The target was FadR from Vibrio, a GntR-family transcriptional regulator of fatty acid degradation, and the binder was a nanobody. The site was a largely helical surface that mixed charged and polar side chains with a few hydrophobic ones. All structures and binding outcomes described here were computed, and none was measured.

Target sequence: METSGLHILDTLMTLDADNATSIVEDLLAARTNISPIFMRYAFKANKDNAERTIEGIIESCESLLNAESWDAFIESSPYADKLKAHVKDDGDKDEAARQASLIAQTFNFYDYSLFQRLAFHSGNQIYGLIFNGLKKLYDRVGSYYFSNPEARTLALNFYKELLEVCRTGDRDRLPNAIRQYGMESGQIWNQMKTTLPSNFTEDDS

Starting nanobody: QVQLVESGGALVQPGGSLRLSCAASGFTGSIIRARWYRQAPGKEREWVAGMLVTFGSISYEDSVKGRFTISRDDARNTVYLQMNSLKPEDTAVYYCNVLSQRTYWGQGTQVTVSS

Co-folded model of the target and the binder:
């Protein structure tokens, strides 16, 4: 039996663009507000796992962005089957648009994985379950947002800052770092939301 | 080599104005973001203003909003901080920070607001 909760947010996105934009802004604000809390706990109580998670995400993102194409990236990926199961490969797109879409969806998978895994590393399962409940919404937003190369560069730099904080133990930097990333990513979204793709509010089928 | 050189720091009376410059050279990629930070003696470095370069999106710390203006000159590859209505609490070393493929810092320029 499915009960309403965070799951309903993706359905509300399909109503119209104004609802979709408002829900995205709420998602970004909620992530910015709760991330300092669970990341502080993850870096304190689960430092080695948090560090390995962030390192792995950085390495995966750099491998993706340095590849000649998504097809070249996926051929050499040890996680190809898992990634293919998570992305939507639209054969109706022209090849450049297809490659760009697959890169955006794959980068979003890594971005989601970073937050979701750090939330579980906090030792409080509720934070992780919140991200599980948000996955469909997160994927819809991120598949579009991460089509912007500057959005990807900004995120990768943020992951590197998180790694430095984790390694040095200077956790007092977390609230500022996360707030500034939230503000900057929100500014990119504010520009991108003016040109939403026609399929942004479509049902996920 | 990537270089960021700040200039324009000076001694100024309360209510005065200064314009800081951050000249950027040696970058191999596009500048994505520019920021100004400041650090007063005995305090932690704090963010002052930021700009996302492609869209010109700008933000300020609340204490400087309406008094400080960040801007950029693409032709000179230079970021500016116009500081008006300066107060003694604005006294600090001001640093430029730029993101391209990674972050870079300048060496800082001293601003002193004192009678």
């Amino acid at each position: 039996m499915e009960t309403s909760g965070l799951h309903i947010l993706d359905t509300l996105m399909t109503l119209d663009a104004d609802n979709a934009t408002s829900i995205v802004e709420d998602l970004l604000a909620a992530r910015t507000n709760i991330s300092p809390i669970f990341m502080r706990y993850a870096f304190k109580a689960n430092k080695d796992n948090a560090e390995r998670t962030i390192e792995g995400i950085i390495e995966s993102c750099e491998s993706l962005l340095n590849a000649e194409s998504w097809d070249a990236f996926i051929e050499s990926s040890p996680y190809a089957d898992k990634l293919k199961a998570h992305v939507k490969d639209d054969g109706d797109k022209d090849e450049a648009a297809r490659q760009a879409s697959l890169i955006a969806q794959t980068f979003n998978f890594y971005d989601y994985s970073l937050f979701q895994r750090l939330a579980f590393h906090s030792g409080n399962q509720i934070y992780g379950l919140i991200f599980n409940g948000l996955k469909k919404l997160y994927d819809r937003v991120g598949s579009y947002y991460f089509s912007n190369p500057e959005a990807r560069t900004l995120a990768l730099n943020f992951y590197k800052e998180l790694l430095e904080v984790c390694r040095t133990g200077d956790r007092d930097r977390l609230p500022n770092a996360i707030r500034q990333y939230g503000m900057e990513s929100g500014q990119i979204w504010n520009q991108m939301k003016t040109t939403l793709p026609s399929n942004f509010t479509e049902d996920d089928s | 080599q990537v270089q960021l050189v700040e200039s324009g720091g000076a001694l100024v009376q309360p209510g005065g104005s200064l314009r800081l410059s951050c000249a950027a050279s040696g970058f191999t990629g596009s500048i994505i973001r520019a920021r100004w930070y400041r650090q007063a003696p005995g305090k932690e470095r704090e963010w002052v203003a930021g700009m996302l370069v492609t869209f010109g999106s700008i933000s300020y710390e609340d204490s400087v909003k309406g008094r400080f203006t960040i801007s950029r000159d693409d032709a000179r590859n230079t970021v500016y901080l116009q500081m008006n209505s300066l107060k003694p609490e604005d006294t600090a070393v001001y640093y430029c920070n730029v993101l391209s493929q990674r972050t870079y810092w300048g060496q800082g320029t001293q601003v002193t607001v004192s009678s």

Residues are numbered sequentially along each chain, with no antibody numbering scheme. In the starting model, the binder's CDR1 reached target E150, Q180 and E184, while CDR2 extended from E150 across M183, E184, Q187, I188 and Q191. CDR3 met target L154 and N157, and the binder's framework W47 lay against Q180 and M183. Every substitution was in the binder, and each mutant was made from the running best and compared with it.

Introduced into the starting design, T54K and I58T in CDR2 produced a predicted gain in binding. The lysine stayed against target E150 but gave up the threonine's hydrogen bond to it. A positive charge plausibly suited that acidic neighbor, although no salt bridge appeared. At binder position 58, a glancing contact with target Q187 became a backbone hydrogen bond. Either change could have been responsible, and both were carried forward.

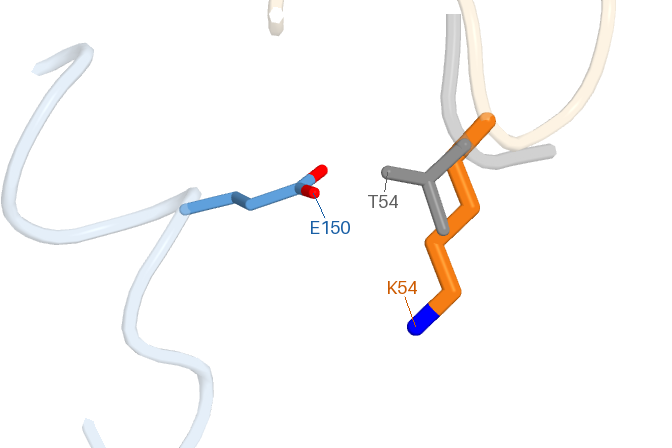
T54K beside target E150, with the old side chain in gray, the new one in orange and target residues in blue. Dashes in these pictures mark polar contacts in a single prediction; the text goes by what most predictions agree on, which may be fewer bonds.

The R35H, L52F mutant was expected to bind far less tightly than the running best. It could not be placed reliably on the target. In CDR1, R35 had hydrogen-bonded to target Q180 and formed a salt bridge with E184, a role for which histidine is short and mostly uncharged. In CDR2, L52 had nestled against target L154, E184 and Q187, where a phenyl ring may have been too bulky. Neither substitution was kept.

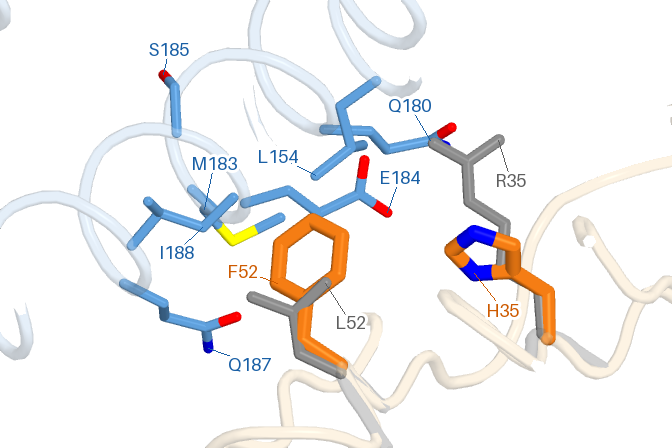
R35H and L52F laid onto the earlier design's pose, near target L154, Q180, E184, Q187 and I188.

With G29D and I32V in CDR1, predicted binding came out stronger than for the running best. Binder position 29 had no lasting contact with the target as either residue. The smaller V32 retained the isoleucine's contacts with target E150 and T153 and added L154, while binder L52 picked up target I188. Trimming the side chain may have let the loops settle closer, though an indirect effect of D29 could not be excluded. Both were kept.

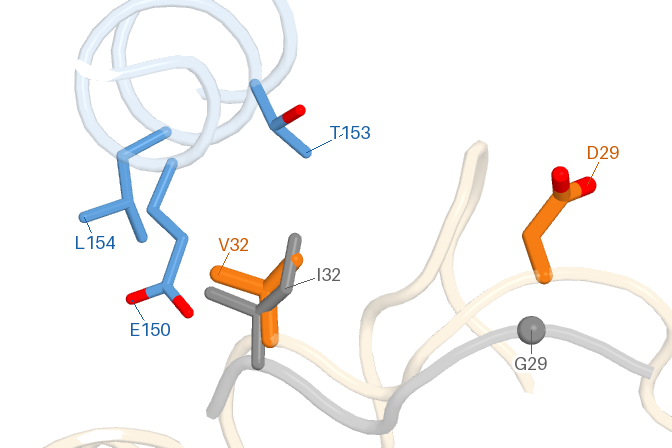
G29D and I32V, with target E150, T153 and L154.

K54Y was likely a setback for binding. The tyrosine rested against target E150 as the lysine had, and binder F55 even gained a contact with target I188, so the contacts did not explain the decline. Losing the positive charge beside E150 was a plausible cause. K54 stayed.

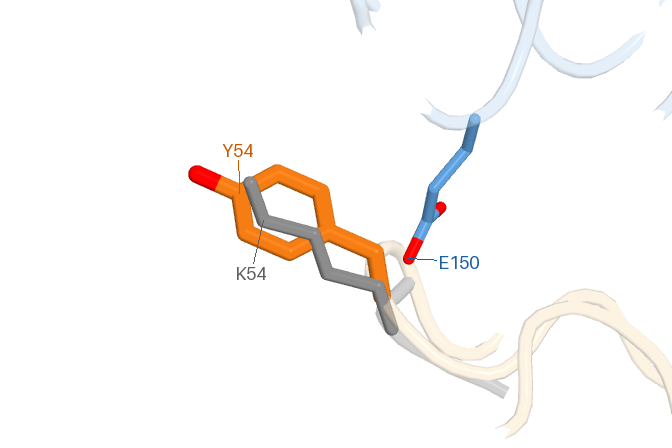
K54Y next to target E150.

Carrying F55I in CDR2, the binder was predicted to bind the target more readily. The phenylalanine had lain against only target Q191, whereas the isoleucine reached Q187 and I188 as well. Binder S59 also gained contact with target M183, and binder R33 lost its close packing against E184 but kept the salt bridge. A compact, branched side chain apparently fitted this stretch of helix better than a flat ring. This mutant became the running best.

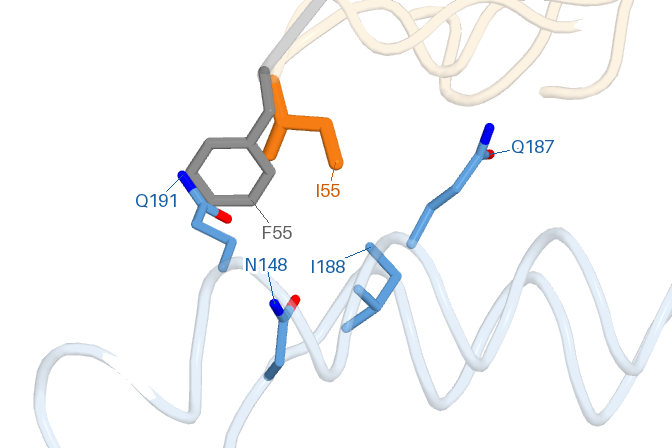
F55I among target Q187, I188 and Q191.

Introduced into the running best, L99I and T103Q in CDR3 produced a large predicted loss in binding. L99 had covered target T153, L154 and N157, but the isoleucine held only N157, and binder V32 also lost L154. Binder position 103 only grazed N157 before and after, and R33's renewed packing against target E184 did not compensate. Moving the branch closer to the backbone probably left the hydrophobic patch at L154 poorly covered, though T103Q may have contributed. Both were dropped.

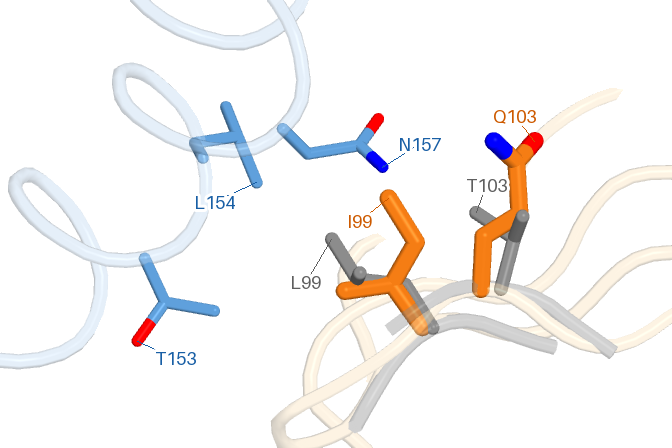
L99I and T103Q, with target T153, L154 and N157.

The V32K, I55R mutant was expected to bind much more weakly than the running best. No dependable model of the complex emerged. V32 had sat against target E150, T153 and L154, and I55 against Q187, I188 and Q191. Long, charged side chains in these snug, partly hydrophobic places would probably be hard to fit and costly to strip of water, even with E150 nearby. Neither was retained.

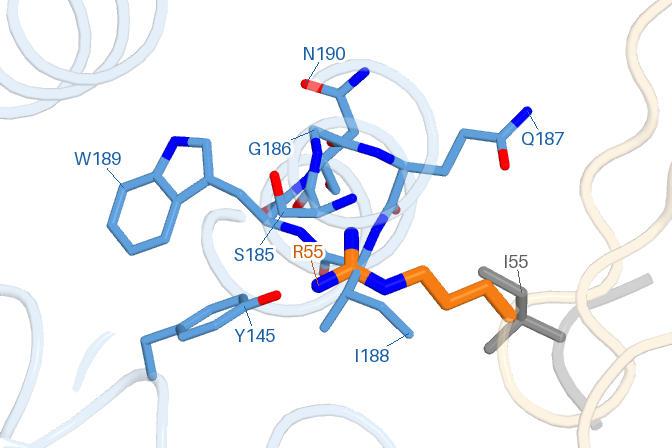
I55R laid onto the earlier design's pose, near target Y145, Q187, I188 and W189.

With R33A and R35T in CDR1, predicted binding came out far weaker than for the running best. The binder's position on the target became uncertain. Both arginines had formed salt bridges with target E184, with R33 also contacting L154 and R35 hydrogen-bonding to Q180. Short, neutral replacements presumably left E184 without a charged partner, but this mutant could not show which arginine mattered more. It was set aside.

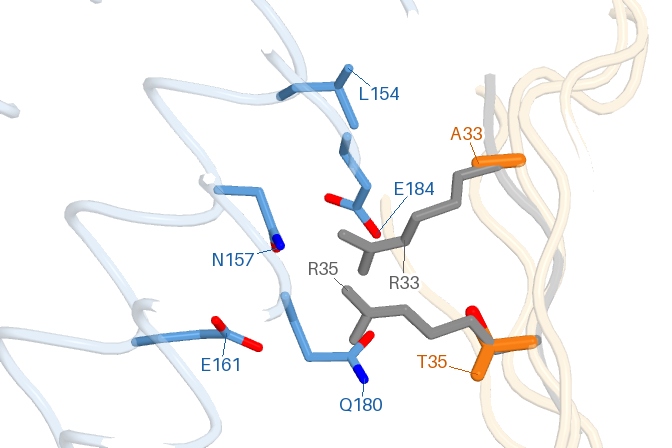
R33A and R35T laid onto the earlier design's pose, with target L154, N157, Q180 and E184.

I55L with L99W was likely a major setback for binding. The model offered no trustworthy binding mode. Leucine at binder position 55 was a modest change of shape beside target Q187, I188 and Q191. Tryptophan at 99 put a much larger group against target T153, L154 and N157, making crowding there the likelier explanation, although the two were not separated. Both were discarded.

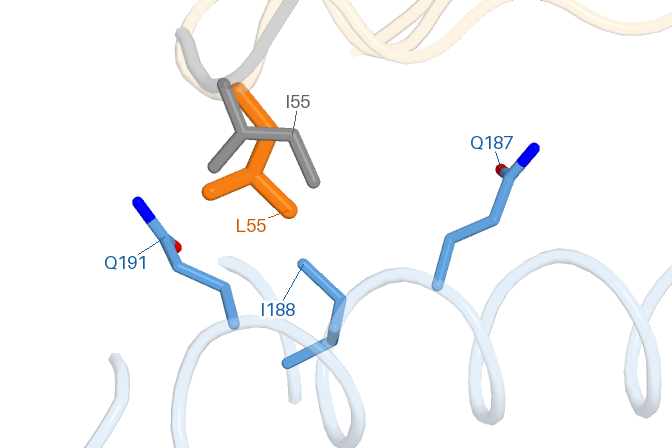
I55L laid onto the earlier design's pose, beside target Q187, I188 and Q191.

Given R33L in CDR1 and S100R in CDR3, the binder was predicted to bind far less readily. L33 lay against target E184 without the arginine's salt bridge or its contact with L154, and position 100 merely brushed target T153 as either residue. Binder V32 and L52 both lost L154, and L52 also lost E184. New hydrogen bonds from binder Y37 to target Q180 and binder S57 to target Q187 did not make up for this. A nonpolar group beside the carboxylate may have disturbed the packing, as may the bulk of R100. Neither was kept.

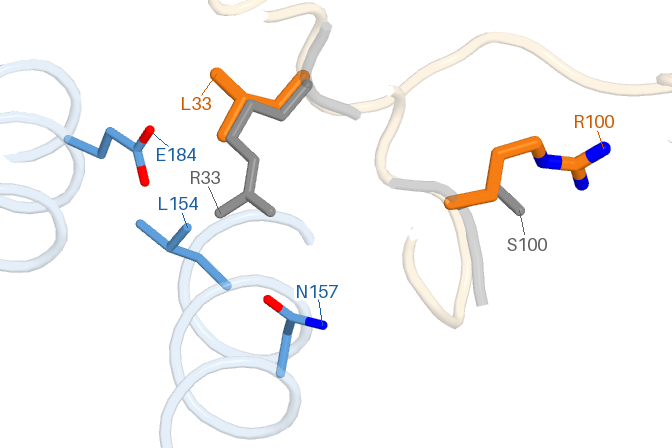
R33L and S100R, with target L154, N157 and E184.

Introduced into the running best, R33S and A34V in CDR1 produced a predicted gain in binding. The serine replaced the arginine's salt bridge and L154 contact with a hydrogen bond to target E184, while binder position 34 stayed out of steady contact. Binder R35 kept its salt bridge to E184 and now hydrogen-bonded to target N157, and framework Y37 bonded to Q180. Framework E44 came against target D170, despite their like charges. A small polar group at 33 may have satisfied E184 with less crowding, or V34 may have helped shape the loop. Both were carried forward.

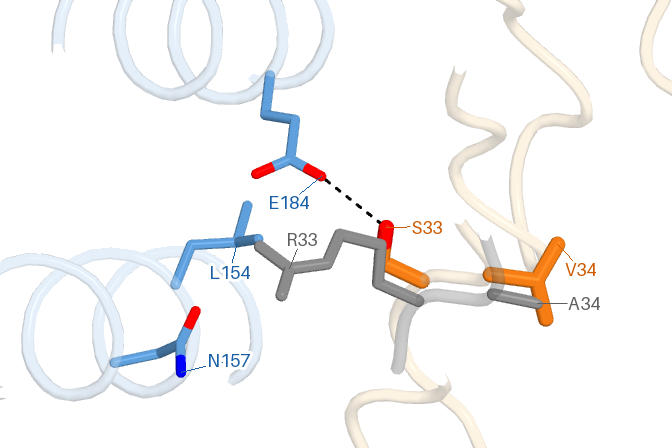
R33S and A34V, with target L154, N157 and E184.

The R35Y, T58N mutant was expected to bind far less tightly than the running best. It found no convincing placement. Tyrosine could not reproduce R35's salt bridge to target E184 and probably could not match its hydrogen bond to N157. The bond from binder T58 to target Q187 used the backbone and might have survived a new side chain, so suspicion fell mainly on position 35. Both were dropped.

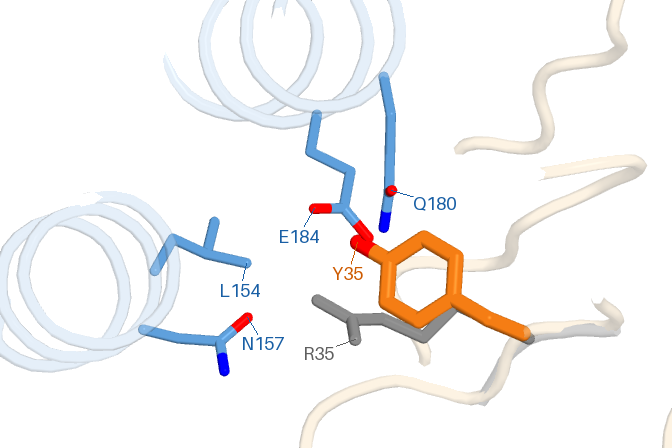
R35Y laid onto the earlier design's pose, among target L154, N157, Q180 and E184.

With T58Y and L99N, predicted binding came out much weaker than for the running best. Y58 lost the backbone hydrogen bond to target Q187 and scarcely reached it. N99 hydrogen-bonded to target N157 but gave up T153 and L154. Binder W47 and S57 gained hydrogen bonds to target Q180 and Q187, respectively, while Y37 lost its bond to Q180 and E44 shifted toward the acidic target D172. The new polar contacts apparently could not replace the lost packing and bonds. Neither substitution was retained.

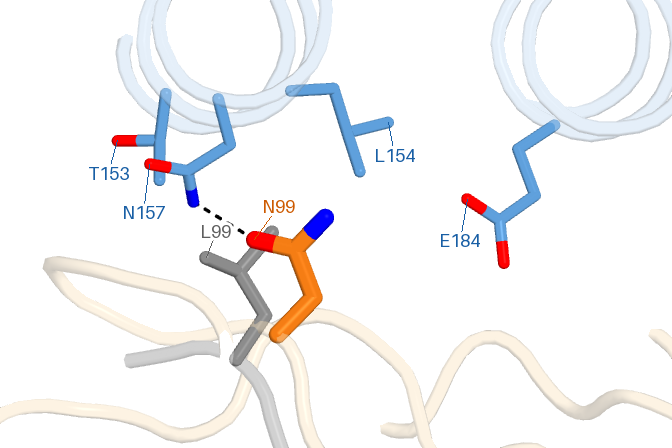
L99N near target T153, L154, N157 and E184.

S57N with L99E was likely a severe setback for binding. The complex could not be modelled with confidence. S57 in CDR2 had fitted against target Q187, where asparagine would need more room. E99 would bring a negative charge to hydrophobic target L154, on a face that already carried E150 and E184, which was plausibly the larger problem. The running best stood.

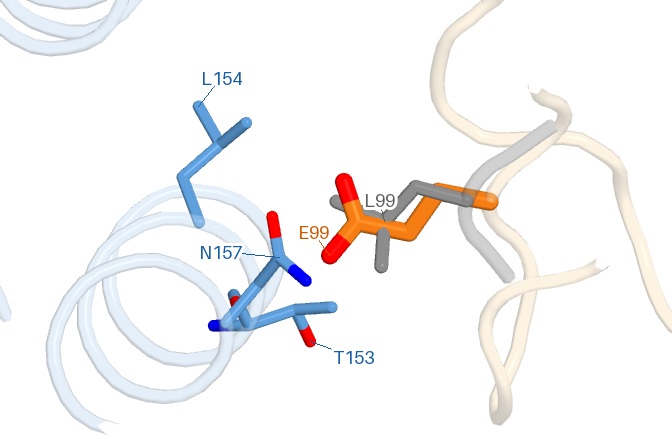
L99E laid onto the earlier design's pose, facing target T153, L154 and N157.

Bearing R35T alone, the binder was predicted to bind far less readily. Again no reliable placement was found, and here the loss could be assigned to a single substitution. Threonine has neither the reach nor the charge to link target N157 and E184 as the arginine had, which also fitted the earlier mutants with histidine, threonine or tyrosine here. R35 was retained.

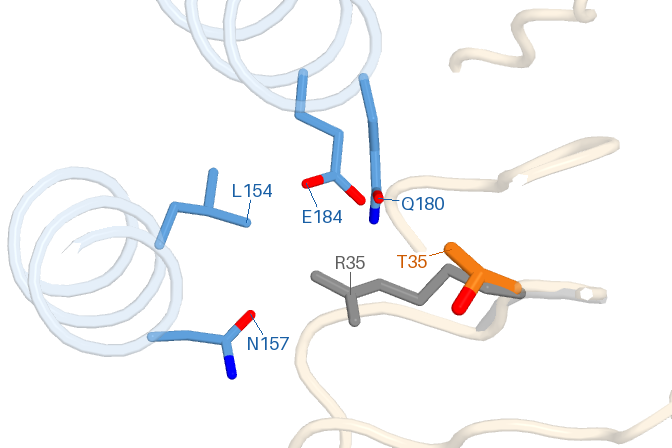
R35T laid onto the earlier design's pose, with target L154, N157, Q180 and E184.

Introduced into the running best, L52H and S59L in CDR2 produced essentially no net change in predicted binding. H52 traded the leucine's packing against target L154, E184, Q187 and I188 for a hydrogen bond to E150. L59 extended the serine's contact with target M183 to E184 and Q187. Binder K54 gained a salt bridge to E150 and E44 approached target D172, while V32 lost T153 and L154 and S33 lost its bond to E184. Gains and losses seemed to cancel, and the pair was not adopted.

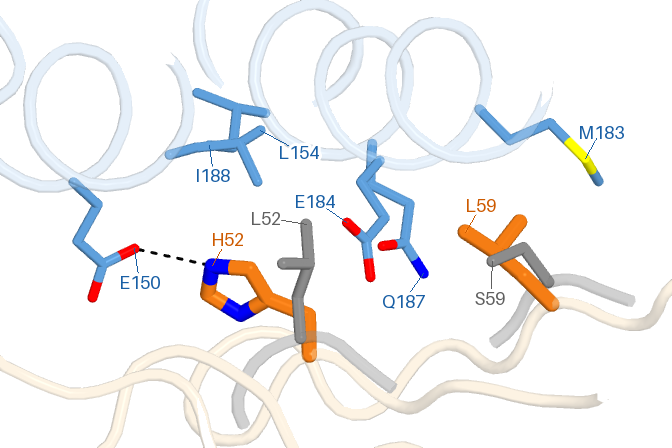
L52H and S59L, with target E150, L154, M183, E184, Q187 and I188.

The best design overall carried G29D, I32V, R33S, A34V, T54K, F55I and I58T. It had a confidently modelled interface and was predicted to bind far better than the starting nanobody.

Final nanobody: QVQLVESGGALVQPGGSLRLSCAASGFTDSIVSVRWYRQAPGKEREWVAGMLVKIGSTSYEDSVKGRFTISRDDARNTVYLQMNSLKPEDTAVYYCNVLSQRTYWGQGTQVTVSS

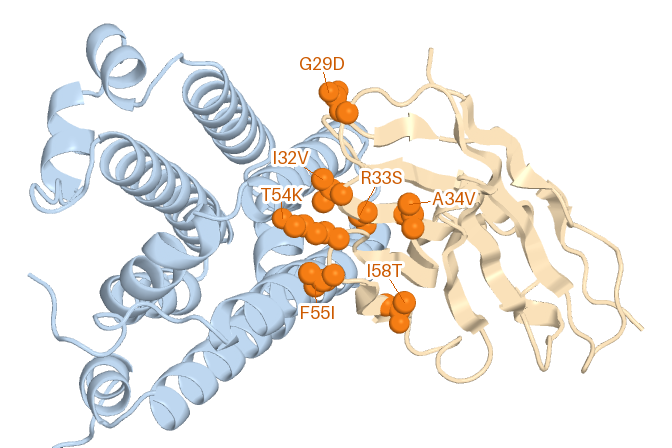
The whole final complex, with the target in pale blue, the binder in pale orange and side chains that differ from the start as orange spheres.

Most clearly, the predictions favored arginine at binder position 35, pairing with target E184 and hydrogen-bonding to N157. A small polar serine suited neighboring position 33. Around target L154 they favored moderate aliphatic side chains: V32, L52 and especially L99, where every mutant with a replacement fared far worse, though always alongside a second substitution. Isolated changes supported lysine over tyrosine at 54, beside target E150, and isoleucine over phenylalanine at 55, against Q187 and Q191.

The favored design also kept T58's backbone bond to target Q187, framework Y37 and W47 at Q180, and a salt bridge from binder D62 to target R179. Like charges remained between binder E44 and target D170 and between binder K65 and target R179, and changes there went untested. The predictions argued against replacing R35 and, less directly, against charge at binder positions 32, 55 or 99, large rings at 58 or 99, and giving up packing around target L154 for hydrogen bonds alone.